The target is a GAF domain-containing protein from a Crocinitomicaceae bacterium.

Target sequence: MKRETINYNDLYAETKGLLDQTVPLYTNLGNFAALLKHKSNWFWVGFYEVVGQQLILNAFQGPPACVKIPYGKGVCGKSWELETSIIVNNVNEFEGHIACNEASKSEIVIPIFDSKKNIAFILDIDHHTFNAFSKRDEIGIKKSISLIESLL

Starting binder sequence: MSERELRLARAGNALMRYALTRDPADRERAARALEELLAGGRGGAVQVDIDELDPRRLRRLGRRFGARTDDPERRRRQLDENDRRIESR

The two are predicted to dock like this:
């Protein structure tokens, strides 16, 4: 299945239909990770939660991953520190990359803000080919992330 | 200064300059400096979304990376002086 044709308007509409304010946030995050993995065929899709000075593995789809990532470490920790999205075309060229799974070749991370504009989660997406993620993907995913941020 | 320290200084100075000027050329320089910092000096492997950083965040990061000024008017002069020092290495 080729994912180069992800329709981000469809992702947004389906996300809006899936999110449910009456269930725990974890359930909504898990359902979103499943939806995005299904539409994209990306290797790993998951969330890390900010807990003190660490990112703690939350809902995800894919193989096992790092449980804890320190502030400022790896792509996720840098996204947390910089408070901005990062696209990594080749993880081997990211200084201080944390290799939670050796199959990962490229990565995109997107910070998720609560209502007070503090980062509550990092969305982390990995794939087993180089150059899997683009600015179009970042923009498209962020549209759906705004729906998740509305629950925070 | 080590290569990493030069990249930090360059990034900090570029972020602070863009926060001050909001000019498109300074935007691109700030984005590239961050990307080079994250990629250990290699180009093309990392992209950051500089547009997610409002002026307050740009200044905070710039200060964290060592770009400080005490006064808005002197800030531009200090940033220019910092760039000249960095480029002379």
């Amino acid at each position: 299945m080729k994912r180069e044709t992800i329709n981000y308007n469809d992702l947004y509409a389906e996300t809006k239909g899936l999110l449910d304010q009456t269930v725990p946030l974890y359930t909504n995050l898990g359902n979103f990770a499943a939806l995005l993995k299904h539409k994209s065929n990306w290797f790993w899709v998951g969330f890390y939660e900010v807990v003190g000075q660490q990112l703690i593995l939350n809902a995800f789809q894919g193989p096992p991953a790092c449980v804890k990532i320190p502030y400022g470490k790896g792509v996720c920790g840098k996204s947390w520190e910089l408070e901005t999205s990062i696209i990594v075309n080749n993880v081997n060229e990211f200084e201080g990359h944390i290799a939670c799974n050796e199959a990962s070749k490229s990565e995109i991370v997107i910070p998720i803000f609560d209502s007070k504009k503090n980062i509550a989660f990092i969305l982390d997406i990995d794939h087993h080919t180089f150059n899997a993620f683009s600015k179009r993907d970042e923009i498209g995913i962020k549209k759906s992330i705004s729906l998740i941020e509305s629950l925070l | 200064m080590s290569e990493r320290e030069l990249r930090l200084a360059r990034a900090g100075n570029a972020l602070m300059r863009y926060a001050l000027t909001r000019d498109p050329a300074d935007r691109e320089r700030a984005a590239r400096a961050l990307e080079e910092l994250l990629a250990g000096g290699r180009g093309g492997a990392v992209q950051v979304d500089i547009d997610e950083l409002d002026p307050r965040r740009l200044r905070r990061l710039g200060r964290r990376f060592g770009a400080r000024t005490d006064d808005p008017e002197r800030r531009r002069r200090q940033l220019d002086e910092n760039d000249r020092r960095i480029e002379s290495r």

All structures and binding effects described here are predicted by computation, not measured.

## Mutant 1: Leu38 and Arg60

The binder receives tyrosine in place of Leu38 and methionine in place of Arg60. Leu38, in its second helix, rests against the target's Lys78, Leu82 and Phe94, while Arg60, in the third, forms a salt bridge with target Glu83.

In this mutant, the predicted hold on the target is far weaker, and the starting design stays. Tyr38 keeps leucine's partners, but Met60 finds none, and the binder's Leu34 and Glu52 lose contacts. Either the bulky ring or the missing salt bridge could be responsible.

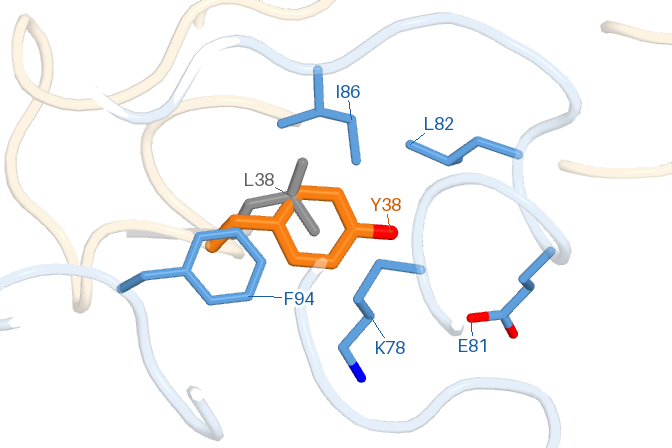
Tyrosine (orange) in place of the binder's Leu38 (gray), with target residues in blue, including Lys78, Leu82 and Phe94. Throughout, dashed lines are the polar contacts of just the one model drawn; only those that persist from model to model count as bonds in the text.

## Mutant 2: Leu38 and Glu52

Alanine in place of Leu38 comes with tryptophan in place of Glu52. This binder loop glutamate hydrogen-bonds to the target's Thr84 and Ser85 and pairs with its Lys142.

Where these mutations are made, computed affinity falls, and neither is kept. Ala38 only grazes leucine's partners, and Trp52 merely leans on Lys142. Nonpolar packing and polar bonds are lost together, so both may contribute.

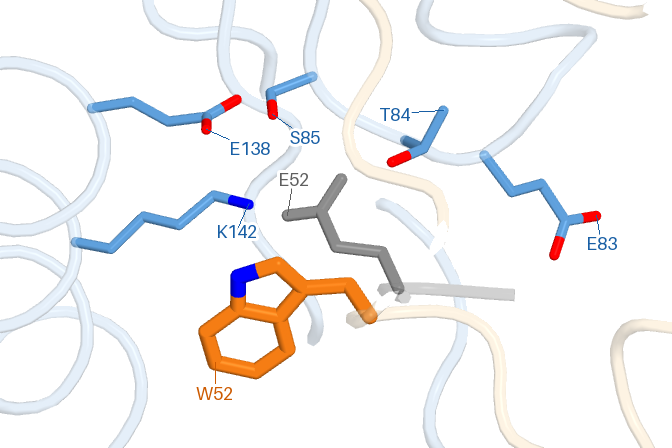
Tryptophan in place of Glu52, near the target's Thr84, Ser85 and Lys142.

## Mutant 3: Arg57

The mutation is glutamate in place of Arg57, a third-helix residue that forms a salt bridge with the target's Glu83 and lies against its Phe113.

This mutant is predicted to be a much weaker binder than the best design so far and is dropped. Glu57 puts a negative charge beside Glu83, and the binder's Glu52, Leu53 and Arg64 each lose a contact. Turning attraction into repulsion probably unsettles this side of the interface.

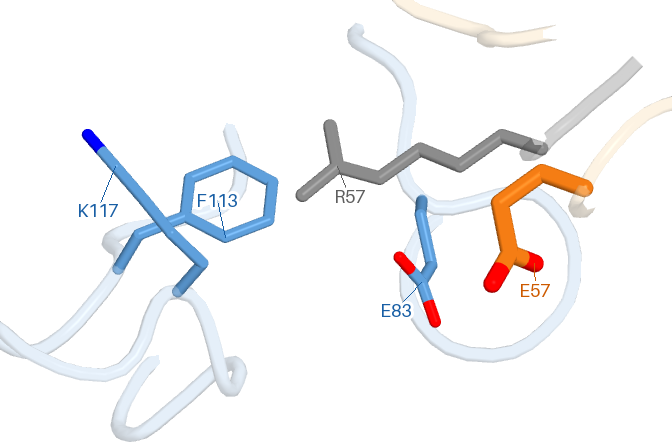
Glutamate in place of Arg57, near the target's Glu83 and Phe113.

## Mutant 4: Gly44

Here the binder has glutamate in place of Gly44, a loop residue whose backbone hydrogen-bonds to the target's Asn89.

With this mutation, modelled binding holds about steady, and the starting design remains. The backbone bond survives, although the binder's Arg42 loses contact with target Glu93. The new side chain gains no partner, which may explain why it matters little.

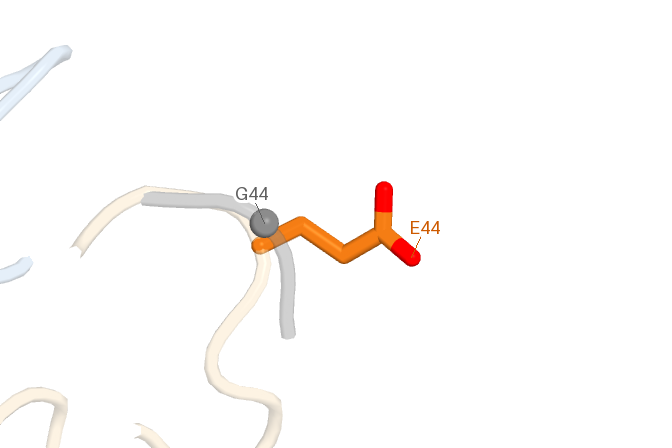
Glutamate in place of Gly44, with no target residue close enough to be drawn.

## Mutant 5: Arg7 and Asp49

This mutant has aspartate in place of Arg7 and histidine in place of Asp49. Arg7, in the binder's first helix, pairs with target Glu95. Asp49, in a loop, makes backbone hydrogen bonds with the target's Thr84 and Ser85 and salt bridges with its Lys135 and Lys142.

Predicted affinity is compromised, and the pair is discarded. Asp7 has no stable partner, and the binder's Arg4 also lets go of Glu95. His49 touches Lys135 and hydrogen-bonds to target Glu138, but loses both salt bridges and the Ser85 bond. Poorer charge matching at either site is a plausible cause.

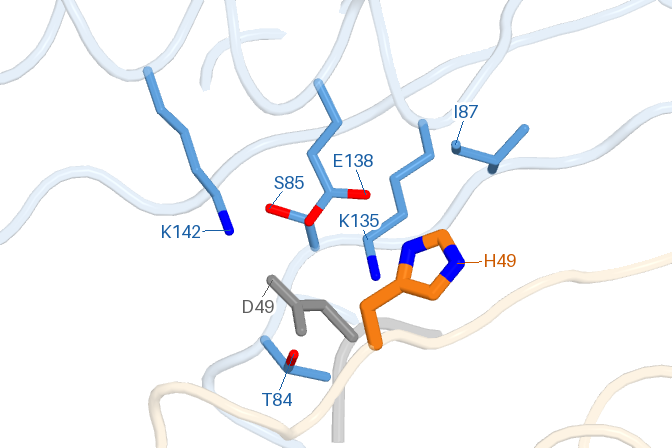
Histidine in place of Asp49, near the target's Ser85, Lys135, Glu138 and Lys142.

## Mutant 6: Arg4 and Arg60

The binder takes valine in place of Arg4 and phenylalanine in place of Arg60. Arg4, in the first helix, pairs with target Glu95 while lying near the like-charged Lys78; Arg60 pairs with target Glu83.

The mutant's computed grip on the target is weaker, so the starting design stands. Neither new side chain makes a lasting contact. The lost salt bridges likely explain the decline, though their shares cannot be separated.

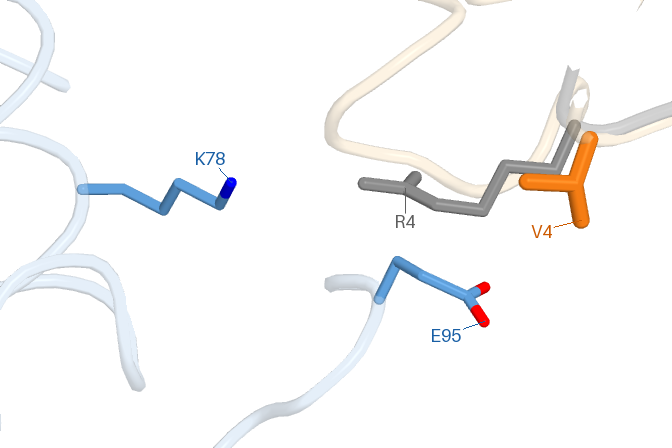
Valine in place of Arg4, near the target's Lys78 and Glu95.

## Mutant 7: Gln47

The mutation is tryptophan in place of Gln47, which sits in the binder's strand and hydrogen-bonds, backbone to backbone, with the target's Ile87.

With tryptophan here, predicted affinity climbs, and this becomes the best design so far. Trp47 retains the backbone bond and lays its ring against the target's Ile87, Lys135 and Glu138. Lysine and glutamate have nonpolar stems, so even this charged surface can accommodate an aromatic ring. The added packing apparently outweighs the loss of the salt bridge between binder Asp49 and Lys135.

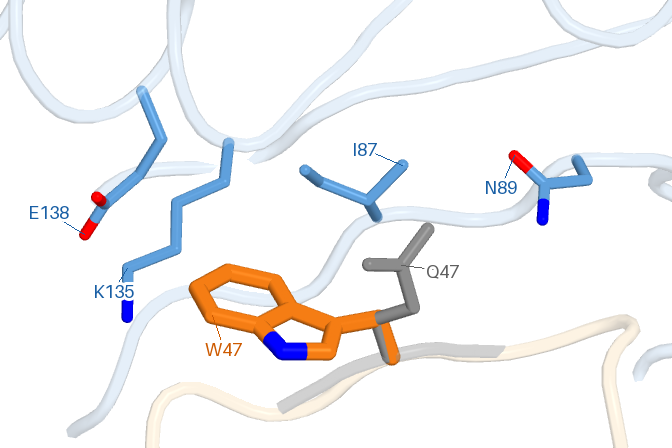
Tryptophan in place of Gln47, near the target's Ile87, Lys135 and Glu138.

## Mutant 8: Arg4

The design carrying Trp47 receives lysine in place of Arg4, which now only brushes the target's Glu95.

Predicted binding is about the same as for the best design so far, and arginine stays. Lys4 is just as loosely engaged with Glu95, and the binder's Val46 loses contact with target Phe94. Exchanging positive side chains at such a marginal contact seems to matter little.

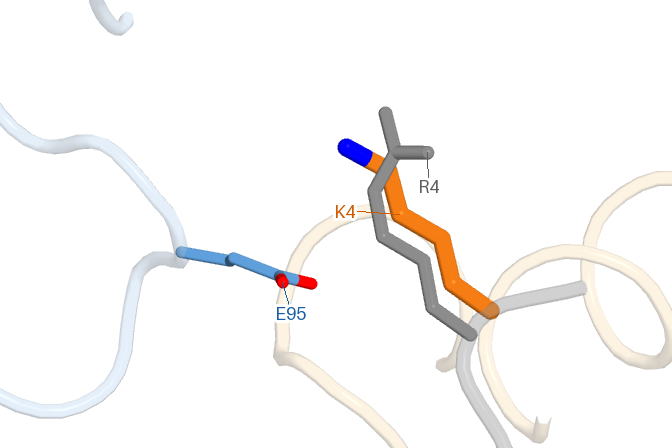
Lysine in place of Arg4, near the target's Glu95.

## Mutant 9: Arg64

This mutant puts phenylalanine in place of Arg64. From the binder's third helix, the arginine hydrogen-bonds to the target's Tyr71 and forms a salt bridge with its Glu81.

Modelled binding drops sharply, and the mutation is set aside. Phe64 makes only glancing contact with Glu81. Its ring offers neither a charge nor a hydrogen-bond donor, and this polar site appears to depend on those features.

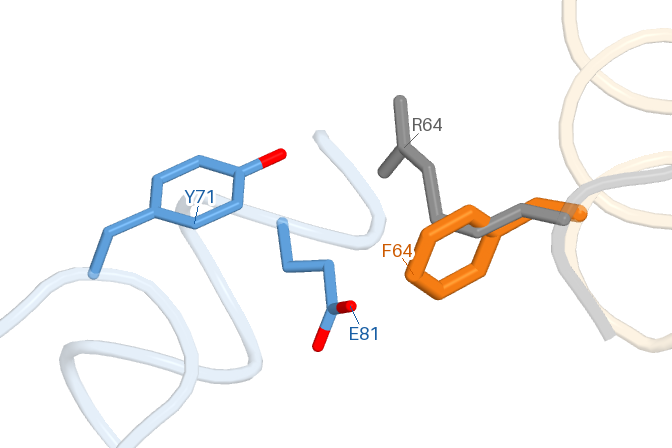
Phenylalanine in place of Arg64, near the target's Tyr71 and Glu81.

## Mutant 10: Val48

Next is phenylalanine in place of Val48, a binder strand residue in light contact with the target's Thr84, Ser85 and Ile86.

Computed affinity is severely compromised, so valine is retained. The mutant cannot be placed reliably on the target, leaving its contacts unknown. A large ring may crowd the paired strands or disturb the binder's own fold.

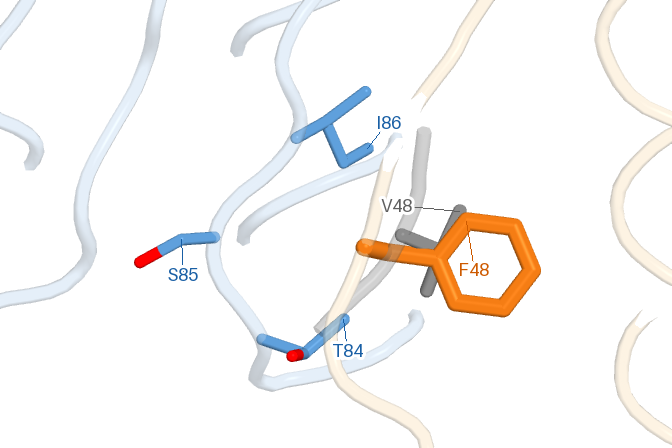
Phenylalanine in place of Val48, near the target's Thr84, Ser85 and Ile86.

## Mutant 11: Leu38

The only mutation is methionine in place of Leu38. In the best design so far, this leucine nestles among the target's Lys78, Leu82, Ile86 and Phe94, with a backbone hydrogen bond to Glu95.

The binder's predicted hold is much weaker, and leucine stays. Met38 keeps all the same partners, so the contacts do not explain the result. Leucine's branched, less flexible shape may simply fit this patch better.

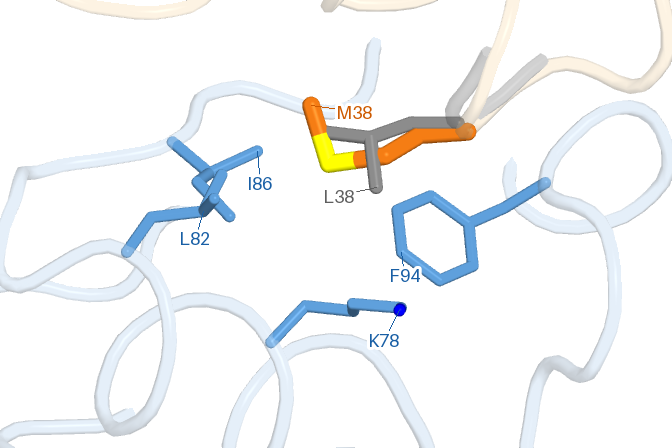
Methionine in place of Leu38, near the target's Lys78, Leu82, Ile86 and Phe94.

## Mutant 12: Leu38 and Arg60

Phenylalanine in place of Leu38 accompanies methionine in place of Arg60, altering the binder residues that meet the target's Leu82 patch and its Glu83.

Where both are made, expected affinity falls steeply, and neither is carried forward. Phe38 misses target Ile86, Met60 has no lasting partner, and the binder's Glu52 loses contacts with target Thr84 and Ser85. This echoes the first mutant, but since both contain Met60, the ring cannot be singled out as the cause.

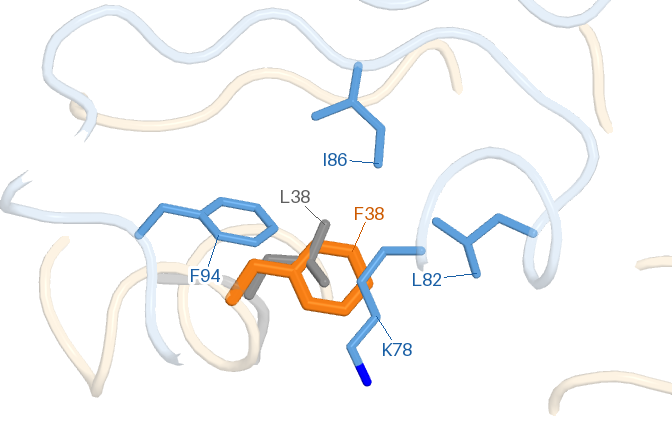
Phenylalanine in place of Leu38, near the target's Lys78, Leu82, Ile86 and Phe94.

## Mutant 13: Asp49

The binder has serine in place of Asp49, which still bonds through its backbone to the target's Thr84 and Ser85 and pairs with its Lys142.

This mutant is a weaker predicted binder than the best design so far, so aspartate remains. Ser49 keeps the Thr84 bond and gains one to target Lys135, but loses Ser85 and Lys142. The binder's Trp47 also parts from Lys135 and Glu138. Histidine gave up the same Ser85 and Lys142 contacts, suggesting that aspartate helps anchor this loop.

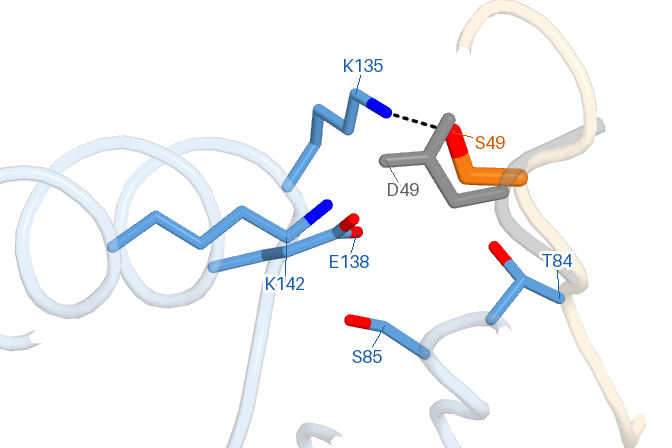
Serine in place of Asp49, near the target's Thr84, Ser85, Lys135 and Lys142.

## Mutant 14: Leu38 and Leu61

The mutations are glutamine in place of Leu38 and alanine in place of Leu61. These binder leucines, from the second and third helices, both lie against the target's Leu82.

Modelled binding declines greatly, and both leucines stay. No dependable bound arrangement emerges, so new contacts cannot be described. Making one side chain polar and shortening the other probably strips away the nonpolar cover around Leu82.

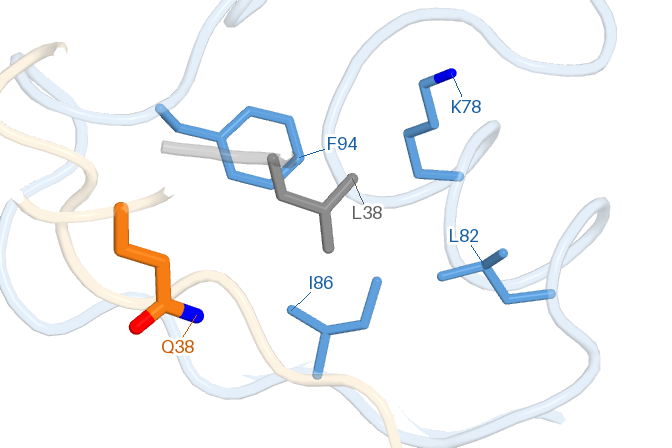
Glutamine in place of Leu38, with the mutant laid onto the earlier design's pose, near the target's Lys78, Leu82, Ile86 and Phe94.

## Mutant 15: Arg4 and Arg57

The binder receives histidine in place of Arg4 and lysine in place of Arg57. Arg4 skims the target's Glu95, while Arg57 pairs with its Glu83 and rests against its Phe113.

Predicted affinity is improved, and both mutations are kept. His4 remains marginal at Glu95, and Lys57 preserves the salt bridge while giving up Phe113. The contacts do not account for the gain, and neither mutation can be credited alone. Together with the glutamate result, this suggests that positive charge at position 57 matters more than touching Phe113.

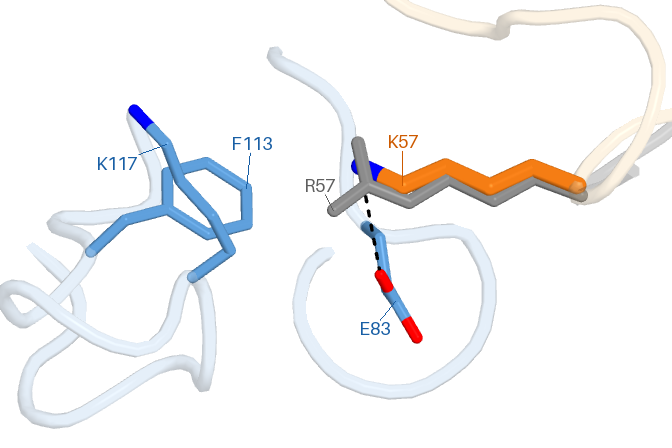
Lysine in place of Arg57, near the target's Glu83 and Phe113.

## The resulting design

The best design overall carries His4, Trp47 and Lys57. It is predicted to bind far better than the starting design, and its interface is modelled with confidence.

Final binder sequence: MSEHELRLARAGNALMRYALTRDPADRERAARALEELLAGGRGGAVWVDIDELDPRKLRRLGRRFGARTDDPERRRRQLDENDRRIESR

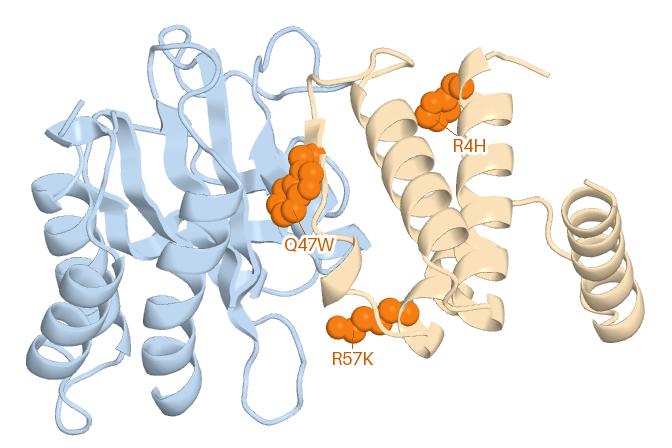
The whole final complex, with the target pale blue, the binder pale orange and the side chains that differ from the start as orange spheres.

## What this target wants

The predictions favor nonpolar cover for the target's Leu82, supplied by binder Leu38, Leu61 and Phe65. Every mutant replacing Leu38 fares worse, although only methionine is tested alone. They also favor backbone pairing along the target's Ser85 to Asn89, with tryptophan at binder position 47 reaching Ile87, Lys135 and Glu138, and a compact valine at 48.

Around that core, the predictions favor complementary charges: Arg64 for the target's Glu81 and Tyr71, a positive residue at 57 for its Glu83, and Asp49 for its Lys142. The binder's Arg7, Glu52 and Arg60 also form salt bridges and seem worth keeping, though none is changed in isolation. Positions 4 and 44 appear more tolerant.

The changes to avoid, on these predictions, are negative charge at 57, phenylalanine at 48 or 64, loss of the acid at 49, and even a conservative-looking methionine at 38.